The starting design was an antibody Fv modelled against the nitrogen fixation protein NifT from Bacillaceae, lying across several of the target's strands and the loops between them. All structures and outcomes described here were computed, and none was measured in an experiment.

Target sequence: MLYMKVTRNFDVKTEKQTFEFIKGKLYPIETMVEDTITVVVDDPTGYWGGRIRLSMTNEADFIIVAHPQAQV

Starting design: VH: QVQLVQSGAEVKKPGSSVKVSCKASGGSLSYGGLSWVRQAPGQGLEWMGWIMPKYGITNYAQKFQGRVIITADESSNTAYMELNSLKSEDTAVYYCAKGGSYIDPDTGKKKYDPDTIWGQGTMVTVSS VL: DIVLTQTPLSLPVSLGDQASISCRSSQSLLDFFGDTYLHWYLQKPGQSPKLLIYKVSNRYSGVPDRFSGSGSGTDFTLKISRVEAEDLGVYFCSQPGPIGQYTFGAGTKLELK

Here is the predicted structure of the unmutated complex.
């Protein structure tokens, strides 16, 4: 399972909603297609549908990890 | 525009190994993923695996697990596919392929070209 | 695994004919954002595959308008309105899978009668 690990807080905005990605948090990557990733997010209101698509070219704010160190 | 140039054809004996190179020009391999795909004579396309060179992360098709090693050298902008314990059924053309995203030199921003860029292919023949 | 089934596997034509190639997916390719990553490639003899149509219906740059793609969900079609000699070869549908695990149809050979 691939994860996006946030290294610096950033957000994604529309005219109606903002989603904030939190430093240190891991977001499961559902898809990685054509240098974009789709991450699974907590979305209790449903506005984002539980998914946000991000460009990998803006990697100042996150890294990709293959396995969180949850297995110890 | 990114271009992928592969190493030349090889003839191998069963049980040996082959290492095919894929050199990128006009853009960095470090950005995004690169896949290896093979095609046996008269057959369709078969995905073998990919690498994300920046992170060193690989993923292999189950069929090739334990026999294939995909690596990249960012300093030479070159990816490699090594296939071990060769059999006659490994006779195929081997392709590297990469998505068409690049950094616009004028803006510094990602631009997307939907084309998957393919290398020219490398014929590997496995025979006694 | 997502399986792509192409029909026919061989399509004999005369130049000037209309050609139609089907690709069926074992599951819906519609993603969460309303995109469908179903692509069509042409592989001419001795060449690597070349992109023709991306995301179901978008012609890649330089591809003639006699090529068109359509479909949704699980059923997709590539059409050539008037076949020319340069169109002969093997056509593949493909999808990248969730994490670049590409699958390909078996191919459709467009060939002269």
């Amino acid at each position: 399972m691939l994860y996006m690990k946030v290294t610096r807080n950033f957000d994604v905005k529309t005219e109606k909603q903002t989603f904030e990605f939190i430093k240190g948090k891991l977001y499961p990557i559902e898809t990685m297609v054509e240098d974009t990733i789709t991450v699974v997010v907590d979305d209790p209101t449903g506005y984002w549908g539980g998914r946000i698509r991000l460009s990998m070219t803006n990697e100042a704010d996150f890294i990709i990890v293959a396995h969180p160190q949850a297995q110890v | 525009q990114v271009q992928l140039v592969q190493s030349g054809a090889e003839v191998k004996k069963p049980g040996s190994s082959v290492k095919v190179s894929c050199k990128a020009s006009g853009g960095s391999l470090s950005y995004g993923g690169l896949s290896w795909v093979r095609q046996a004579p008269g057959q369709g396309l078969e995905w073998m695996g990919w690498i994300m060179p920046k992170y060193g992360i690989t993923n292999y098709a189950q069929k090739f697990q334990g026999r294939v090693i995909i690596t990249a050298d960012e300093s030479s902008n070159t990816a490699y596919m090594e296939l071990n314990s060769l059999k006659s059924e490994d006779t195929a053309v081997y392709y590297c392929a990469k998505g068409g995203s690049y950094i616009d030199p004028d803006t510094g921003k990602k631009k997307y070209d939907p084309d998957t860029i393919w290398g020219q292919g490398t014929m590997v023949t496995v025979s006694s | 695994d997502i399986v792509l089934t192409q029909t026919p596997l061989s399509l004999p034509v005369s130049l000037g004919d209309q050609a139609s190639i089907s690709c069926r997916s074992s599951q819906s390719l519609l993603d969460f954002f309303g995109d469908t990553y179903l692509h069509w490639y042409l592989q001419k003899p001795g060449q690597s595959p070349k992109l023709l149509i991306y995301k179901v219906s978008n012609r890649y740059s330089g591809v003639p308008d006699r090529f068109s793609g359509s479909g949704s969900g699980t059923d997709f079609t590539l059409k050539i309105s008037r076949v020319e000699a340069e169109d002969l070869g093997v056509y593949f549908c493909s999808q990248p899978g969730p994490i670049g695990q590409y699958t390909f149809g078996a191919g459709t050979k467009l060939e002269l009668k």

HC and LC denote the binder's heavy and light chains, each numbered sequentially rather than by an antibody scheme.

In CDR-H2, HC Met52, Tyr55 and Ile57 gathered around target Ile64, and HC Lys54 formed a salt bridge with target Glu59. In CDR-L1, LC Phe33 lay against target Thr38 and Arg51 to Arg53, while LC Asp31 and Asp35 paired with target Arg53. Target Glu34 was met by HC Tyr112, LC Tyr37 and a hydrogen bond from LC His39. In CDR-L3, LC Pro98 was hydrogen-bonded to target Met32, backbone to backbone. This design was the first baseline.

## Variant 1

HC Gly33Ala + Tyr55Glu + Ile103Tyr replaced a glycine that grazed target Asp35, a ring resting on target Ile63 and Ile64, and an isoleucine with no lasting contact. The variant scored below the baseline and could not be placed confidently on the target. A carboxylate probably suits two isoleucines poorly, although the other changes may have contributed.

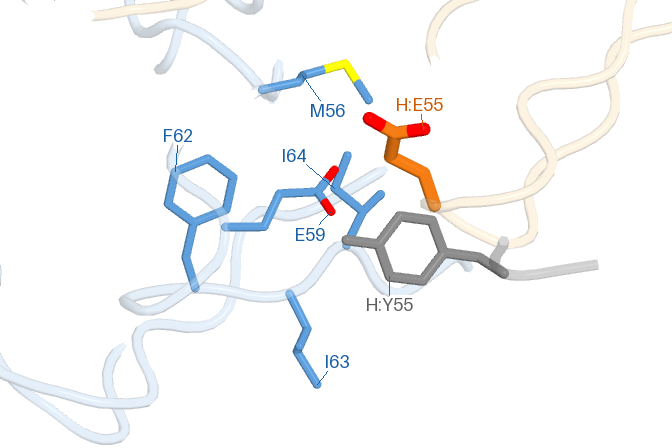
HC Tyr55Glu, overlaid on the earlier design's pose near target Ile63 and Ile64, with the old side chain in gray, the new one in orange and target residues in blue. Only one of the repeated predictions is pictured each time, with dashes for its possible hydrogen bonds; the text counts only contacts that most of the models share.

## Variant 2

In HC Gly99Gln + LC Ile99Leu, the glycine had no regular partner, and the isoleucine only brushed target Leu2, Ile29, Glu30 and Met32. Predicted affinity was essentially unchanged, so the baseline stayed. HC Gln99 reached target Glu34 and Asp35, and LC Leu99 made a backbone hydrogen bond with target Met32. The gains may have been offset in CDR-H2, which lost some packing against target Glu59 and Ile64.

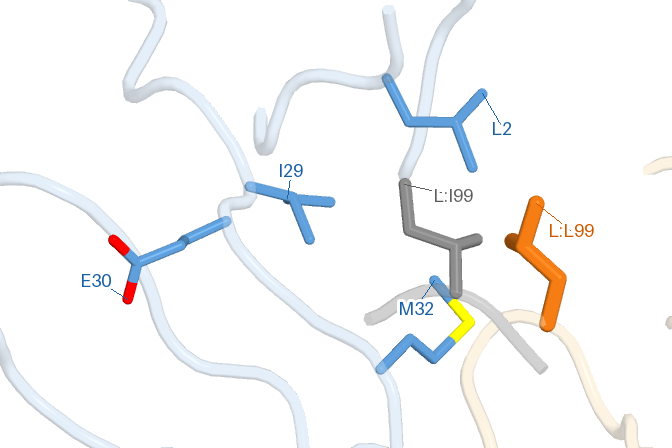
LC Ile99Leu beside target Leu2, Ile29, Glu30 and Met32.

## Variant 3

HC Tyr31Trp + HC Ile57Thr + LC Phe32Val altered a marginal contact with target Thr57, packing against target Ile64, and a ring lying on target Gly49 and Arg51, respectively. The modelled interface deteriorated, and no reliable binding pose emerged. Threonine and valine offer less nonpolar surface than the residues they replaced, which may have loosened both chains.

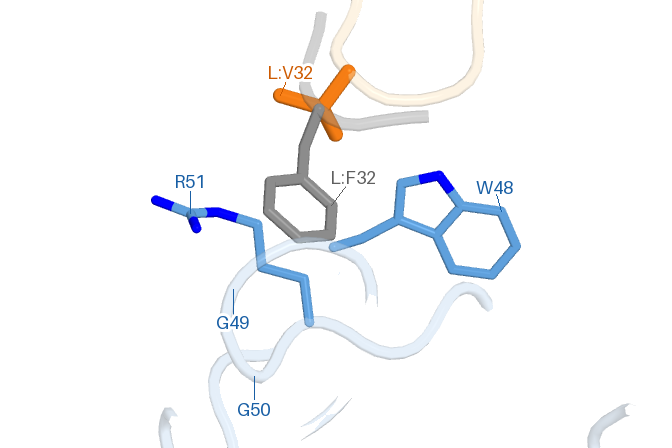
LC Phe32Val with the target segment from Trp48 to Arg51.

## Variant 4

Of the residues replaced in HC Gly32Ala + Ile57Arg + Ser101Tyr, the glycine skimmed target Asp35, the isoleucine leaned on target Ile64, and the serine had no consistent contact. Predicted affinity decreased. The pose was uncertain, but a long, charged arginine beside a nonpolar patch is one plausible cause.

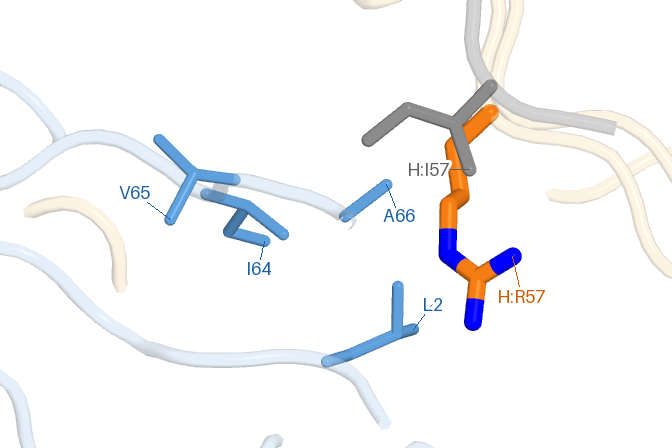
HC Ile57Arg, overlaid on the earlier design's pose near target Ile64, Val65 and Ala66.

## Variant 5

HC Tyr55Val + LC Pro96Val exchanged the tyrosine on target Ile63 and Ile64 and the proline on target Val33. The pair scored below the baseline, without a dependable pose. Although nonpolar, valine may have lacked the reach of the tyrosine ring or the backbone restraint of proline.

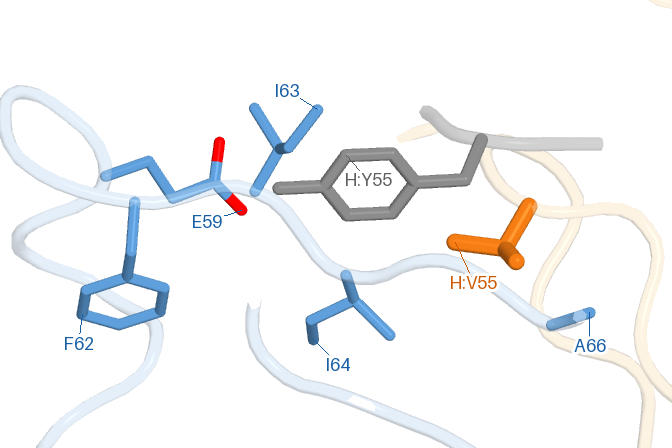
HC Tyr55Val near target Phe62, Ile63 and Ile64.

## Variant 6

HC Tyr55Thr + Ser101Arg + Lys110Glu changed the same tyrosine, a serine with no stable partner, and a lysine lying against target Thr57. The modelled interface deteriorated, and the binder's position was left unresolved. Loss of the aromatic cover on the target's isoleucines could account for this, as could the altered charges in CDR-H3.

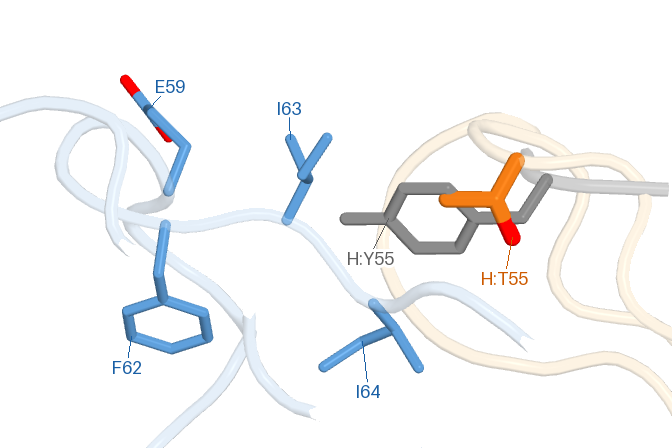
HC Tyr55Thr with target Glu59 and Phe62 to Ile64.

## Variant 7

HC Lys110Asp + LC Phe33Arg + LC Tyr37His involved the lysine on target Thr57, the phenylalanine on target Thr38 and Arg51 to Arg53, and the tyrosine on target Val33 and Glu34. Predicted affinity decreased, and the starting design remained the baseline. No trustworthy pose was available, though an arginine facing the target's arginines would be expected to meet repulsion.

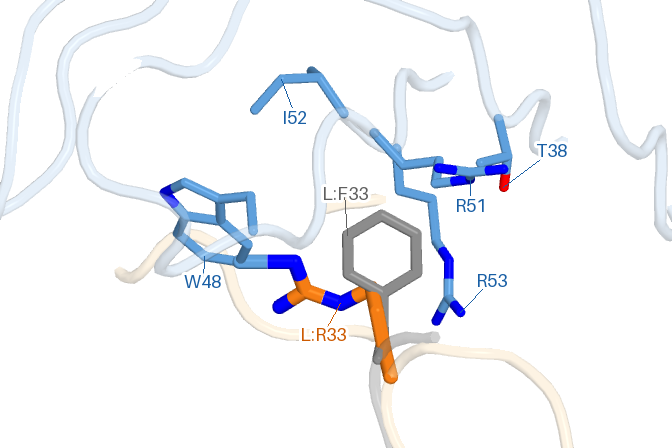
LC Phe33Arg near target Thr38, Arg51 and Arg53.

## Variant 8

LC Phe33Trp + Ile99Leu enlarged the ring on target Thr38 and Arg51 to Arg53 and reshaped the side chain that sat loosely near target Met32. This variant scored above the baseline and replaced it.

LC Trp33 kept the phenylalanine's contacts, reached target Trp48 and hydrogen-bonded to target Thr38. LC Leu99 settled against target Thr31, while LC Asp31 lost its salt bridge. An indole offers both a broad face for arginine side chains and an NH donor, which probably suits this site. The level result of variant 2, which also carried LC Leu99, points toward the tryptophan, but neither change was tested alone.

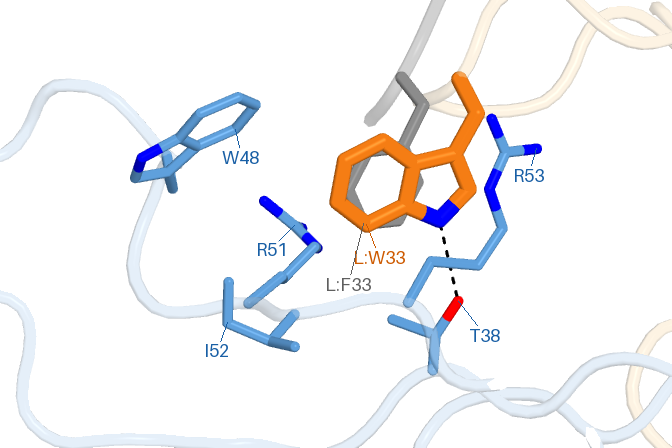
LC Phe33Trp among target Thr38, Trp48, Arg51, Ile52 and Arg53.

## Variant 9

Next came HC Tyr31Phe + HC Met52Leu + LC Gly100Ser. In the baseline, the tyrosine just reached target Glu59, the methionine contacted target Met32 and Ile64, and the glycine shared a backbone hydrogen bond with target Met32. Predicted affinity increased greatly, and all three changes were carried forward.

LC Ser100 kept that bond and added another to the backbone of target Met32. HC Phe31 packed against target Thr57, and HC Leu52 retained the methionine's partners. The added hydrogen bond, the new packing and leucine's lower flexibility may each have helped.

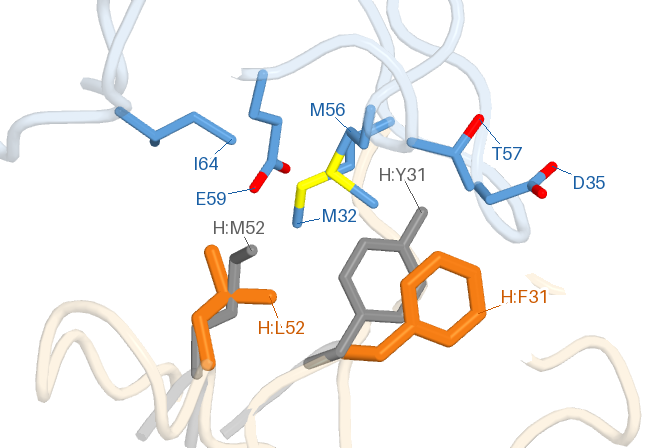
HC Met52Leu + Tyr31Phe with target Met32, Thr57, Glu59 and Ile64.

## Variant 10

HC Gly33Ala + HC Gly99Pro + LC Phe32Glu replaced two glycines without persistent contacts and a ring resting on target Arg51. The modelled interface improved, making this the new baseline.

Neither HC Ala33 nor HC Pro99 engaged the target, but HC Lys110 traded its packing on target Thr57 for a backbone hydrogen bond, and HC Tyr112 gained packing and a backbone hydrogen bond with target Asp35. Replacing the glycines may have steadied the HC loops. LC Glu32 ended up near the like charge of target Glu30, so its contacts do not explain the gain.

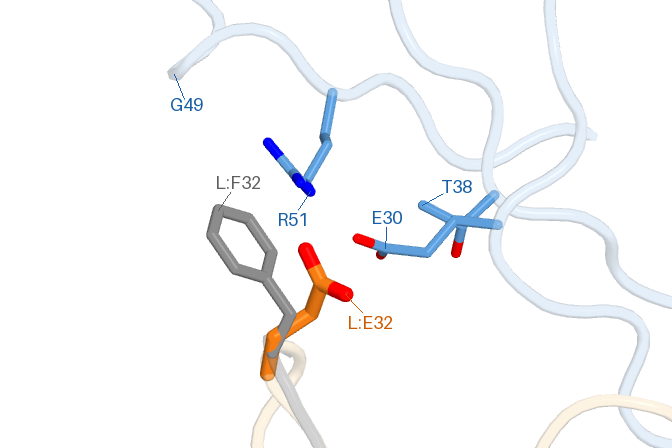
LC Phe32Glu near target Glu30, Thr38, Gly49 and Arg51.

## Variant 11

HC Phe31Trp + Trp50Tyr + Tyr55Leu changed the aromatics on target Thr57, Met32 and the Ile63 and Ile64 pair, respectively. It scored far below the baseline. HC Trp31 still met target Thr57, but HC Tyr50 hardly reached target Met32, and HC Leu52 lost that partner too. HC Leu55 held only target Ile64. The smaller side chains apparently left the hydrophobic patch poorly covered.

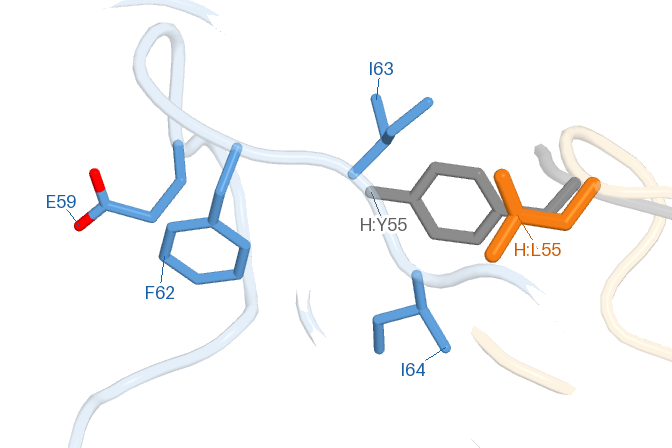
HC Tyr55Leu beside target Phe62, Ile63 and Ile64.

## Variant 12

HC Tyr55Phe + Lys110Ser removed the hydroxyl from the ring on target Ile63 and Ile64 and shortened the residue that had a backbone hydrogen bond to target Thr57. Predicted affinity decreased. HC Phe55 kept both isoleucines, whereas HC Ser110 made only glancing contact. HC Tyr112 lost its bond to target Asp35 and gained one to target Glu34. This suggests a shift in CDR-H3, without excluding a role for the missing hydroxyl.

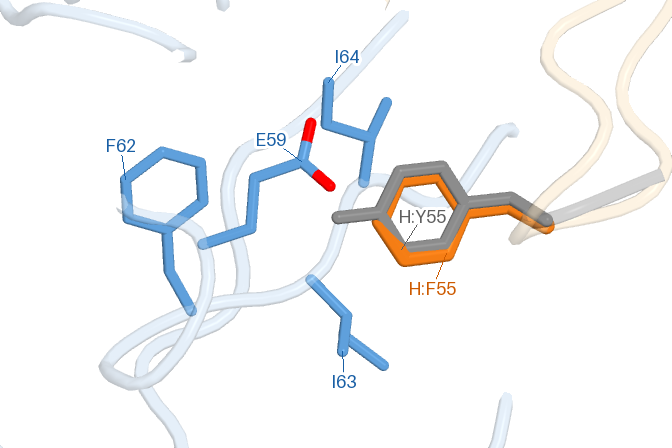
HC Tyr55Phe with target Glu59, Ile63 and Ile64.

## Variant 13

HC Lys110Trp + HC Tyr112Ile + LC Asp35Glu affected the lysine bonded to target Thr57, the tyrosine spanning target Glu34, Asp35 and Thr57, and the aspartate paired with target Arg53. The modelled interface deteriorated sharply. HC Trp110 bonded to target Asn58 instead, HC Ile112 kept only packing on target Asp35, and LC Glu35 failed to form the salt bridge. Since the LC change preserved charge, that bridge probably depends on side-chain length.

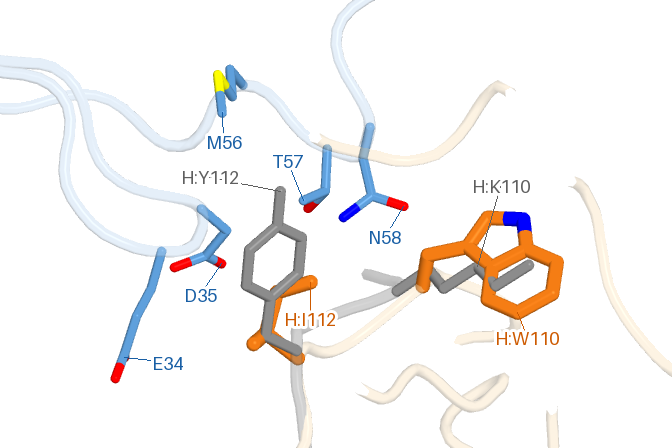
HC Tyr112Ile + Lys110Trp near target Glu34, Asp35, Thr57 and Asn58.

## Variant 14

HC Tyr112Arg + LC Pro98Trp + LC Leu99Ser replaced that same tyrosine, the proline bonded to the backbone of target Met32, and the leucine on target Thr31. The combination scored below the baseline. HC Arg112 formed a salt bridge with target Glu34, and LC Trp98 kept the backbone bond while taking over target Thr31. However, CDR-H3 lost its hydrogen bonds to target Asp35 and Thr57, and LC Ser99 made little contact. These losses seem to have outweighed the new charge pair.

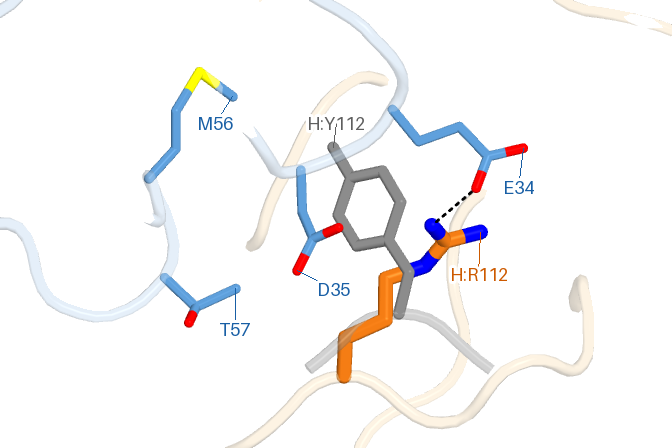
HC Tyr112Arg beside target Glu34, Asp35, Met56 and Thr57.

## Variant 15

LC Glu32Gln + Trp33Asp + Pro96Phe neutralised the charge near target Glu30, replaced the indole on target Thr38 and Arg51 to Arg53, and enlarged the residue on target Val33. Predicted affinity decreased steeply, with no convincing pose. Any relief of repulsion was probably small beside the loss of the indole's packing or the added bulk in CDR-L3.

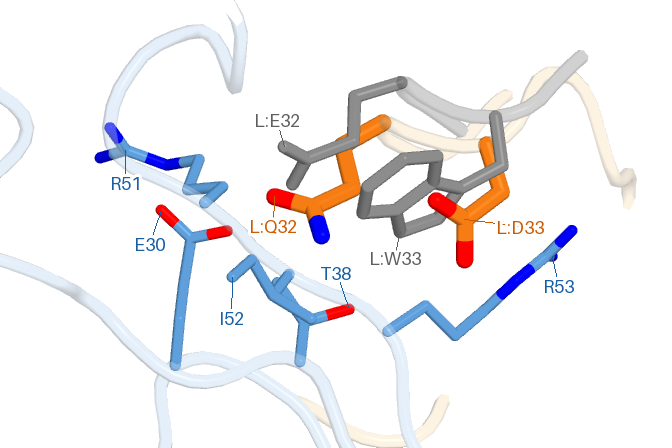
LC Glu32Gln + Trp33Asp, overlaid on the earlier design's pose near target Glu30, Thr38, Arg51 and Arg53.

## Variant 16

HC Lys54Tyr + Lys111Asn removed two lysines, the first salt-bridged to target Glu59 and the second in faint contact with target Asp35. The variant scored far below the baseline. Neither new residue held a contact, and HC Tyr112 lost its bond to target Asp35. Positive charge facing these acidic loops probably mattered.

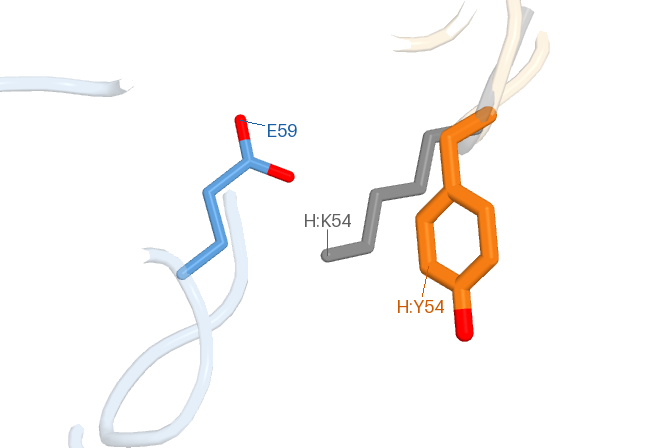
HC Lys54Tyr with target Glu59.

## The resulting design

Variant 10 was the best design overall, with a confidently modelled interface and a predicted affinity far above that of the start. It accumulated HC Tyr31Phe + Gly33Ala + Met52Leu + Gly99Pro and LC Phe32Glu + Phe33Trp + Ile99Leu + Gly100Ser from variants 8, 9 and 10.

Final sequence: VH: QVQLVQSGAEVKKPGSSVKVSCKASGGSLSFGALSWVRQAPGQGLEWMGWILPKYGITNYAQKFQGRVIITADESSNTAYMELNSLKSEDTAVYYCAKPGSYIDPDTGKKKYDPDTIWGQGTMVTVSS VL: DIVLTQTPLSLPVSLGDQASISCRSSQSLLDEWGDTYLHWYLQKPGQSPKLLIYKVSNRYSGVPDRFSGSGSGTDFTLKISRVEAEDLGVYFCSQPGPLSQYTFGAGTKLELK

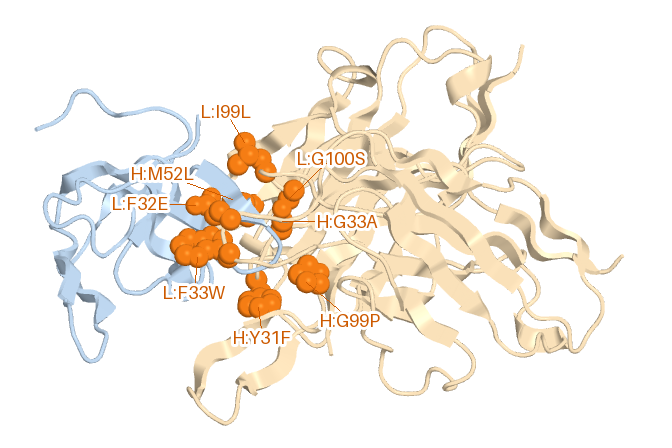
The final complex, with the target in pale blue, the binder in pale orange and side chains that differ from the start as orange spheres.

## What the target wants

Changes always came in groups, so preferences at single positions are inferences. Over target Met32, Ile63 and Ile64, the predictions favored broad nonpolar cover, with aromatics at HC Trp50 and Tyr55 and aliphatics at HC Leu52 and Ile57. Against target Thr38 and Arg51 to Arg53, they favored a large aromatic able to hydrogen-bond, as in LC Trp33.

Among polar contacts, they favored HC Lys54 opposite target Glu59, the short LC Asp35 opposite target Arg53, and hydrogen bonds from LC Pro98 and Ser100 to the backbone of target Met32. They also favored HC Lys110 and Tyr112 holding the target loops at Thr57 and Asp35, possibly helped by stiffer residues behind the interface.

The predictions argued against shrinking the contacting aromatics, putting charge at HC positions 55 and 57 or LC position 33, replacing LC Pro96, and giving up the interface lysines or the CDR-H3 backbone hydrogen bonds.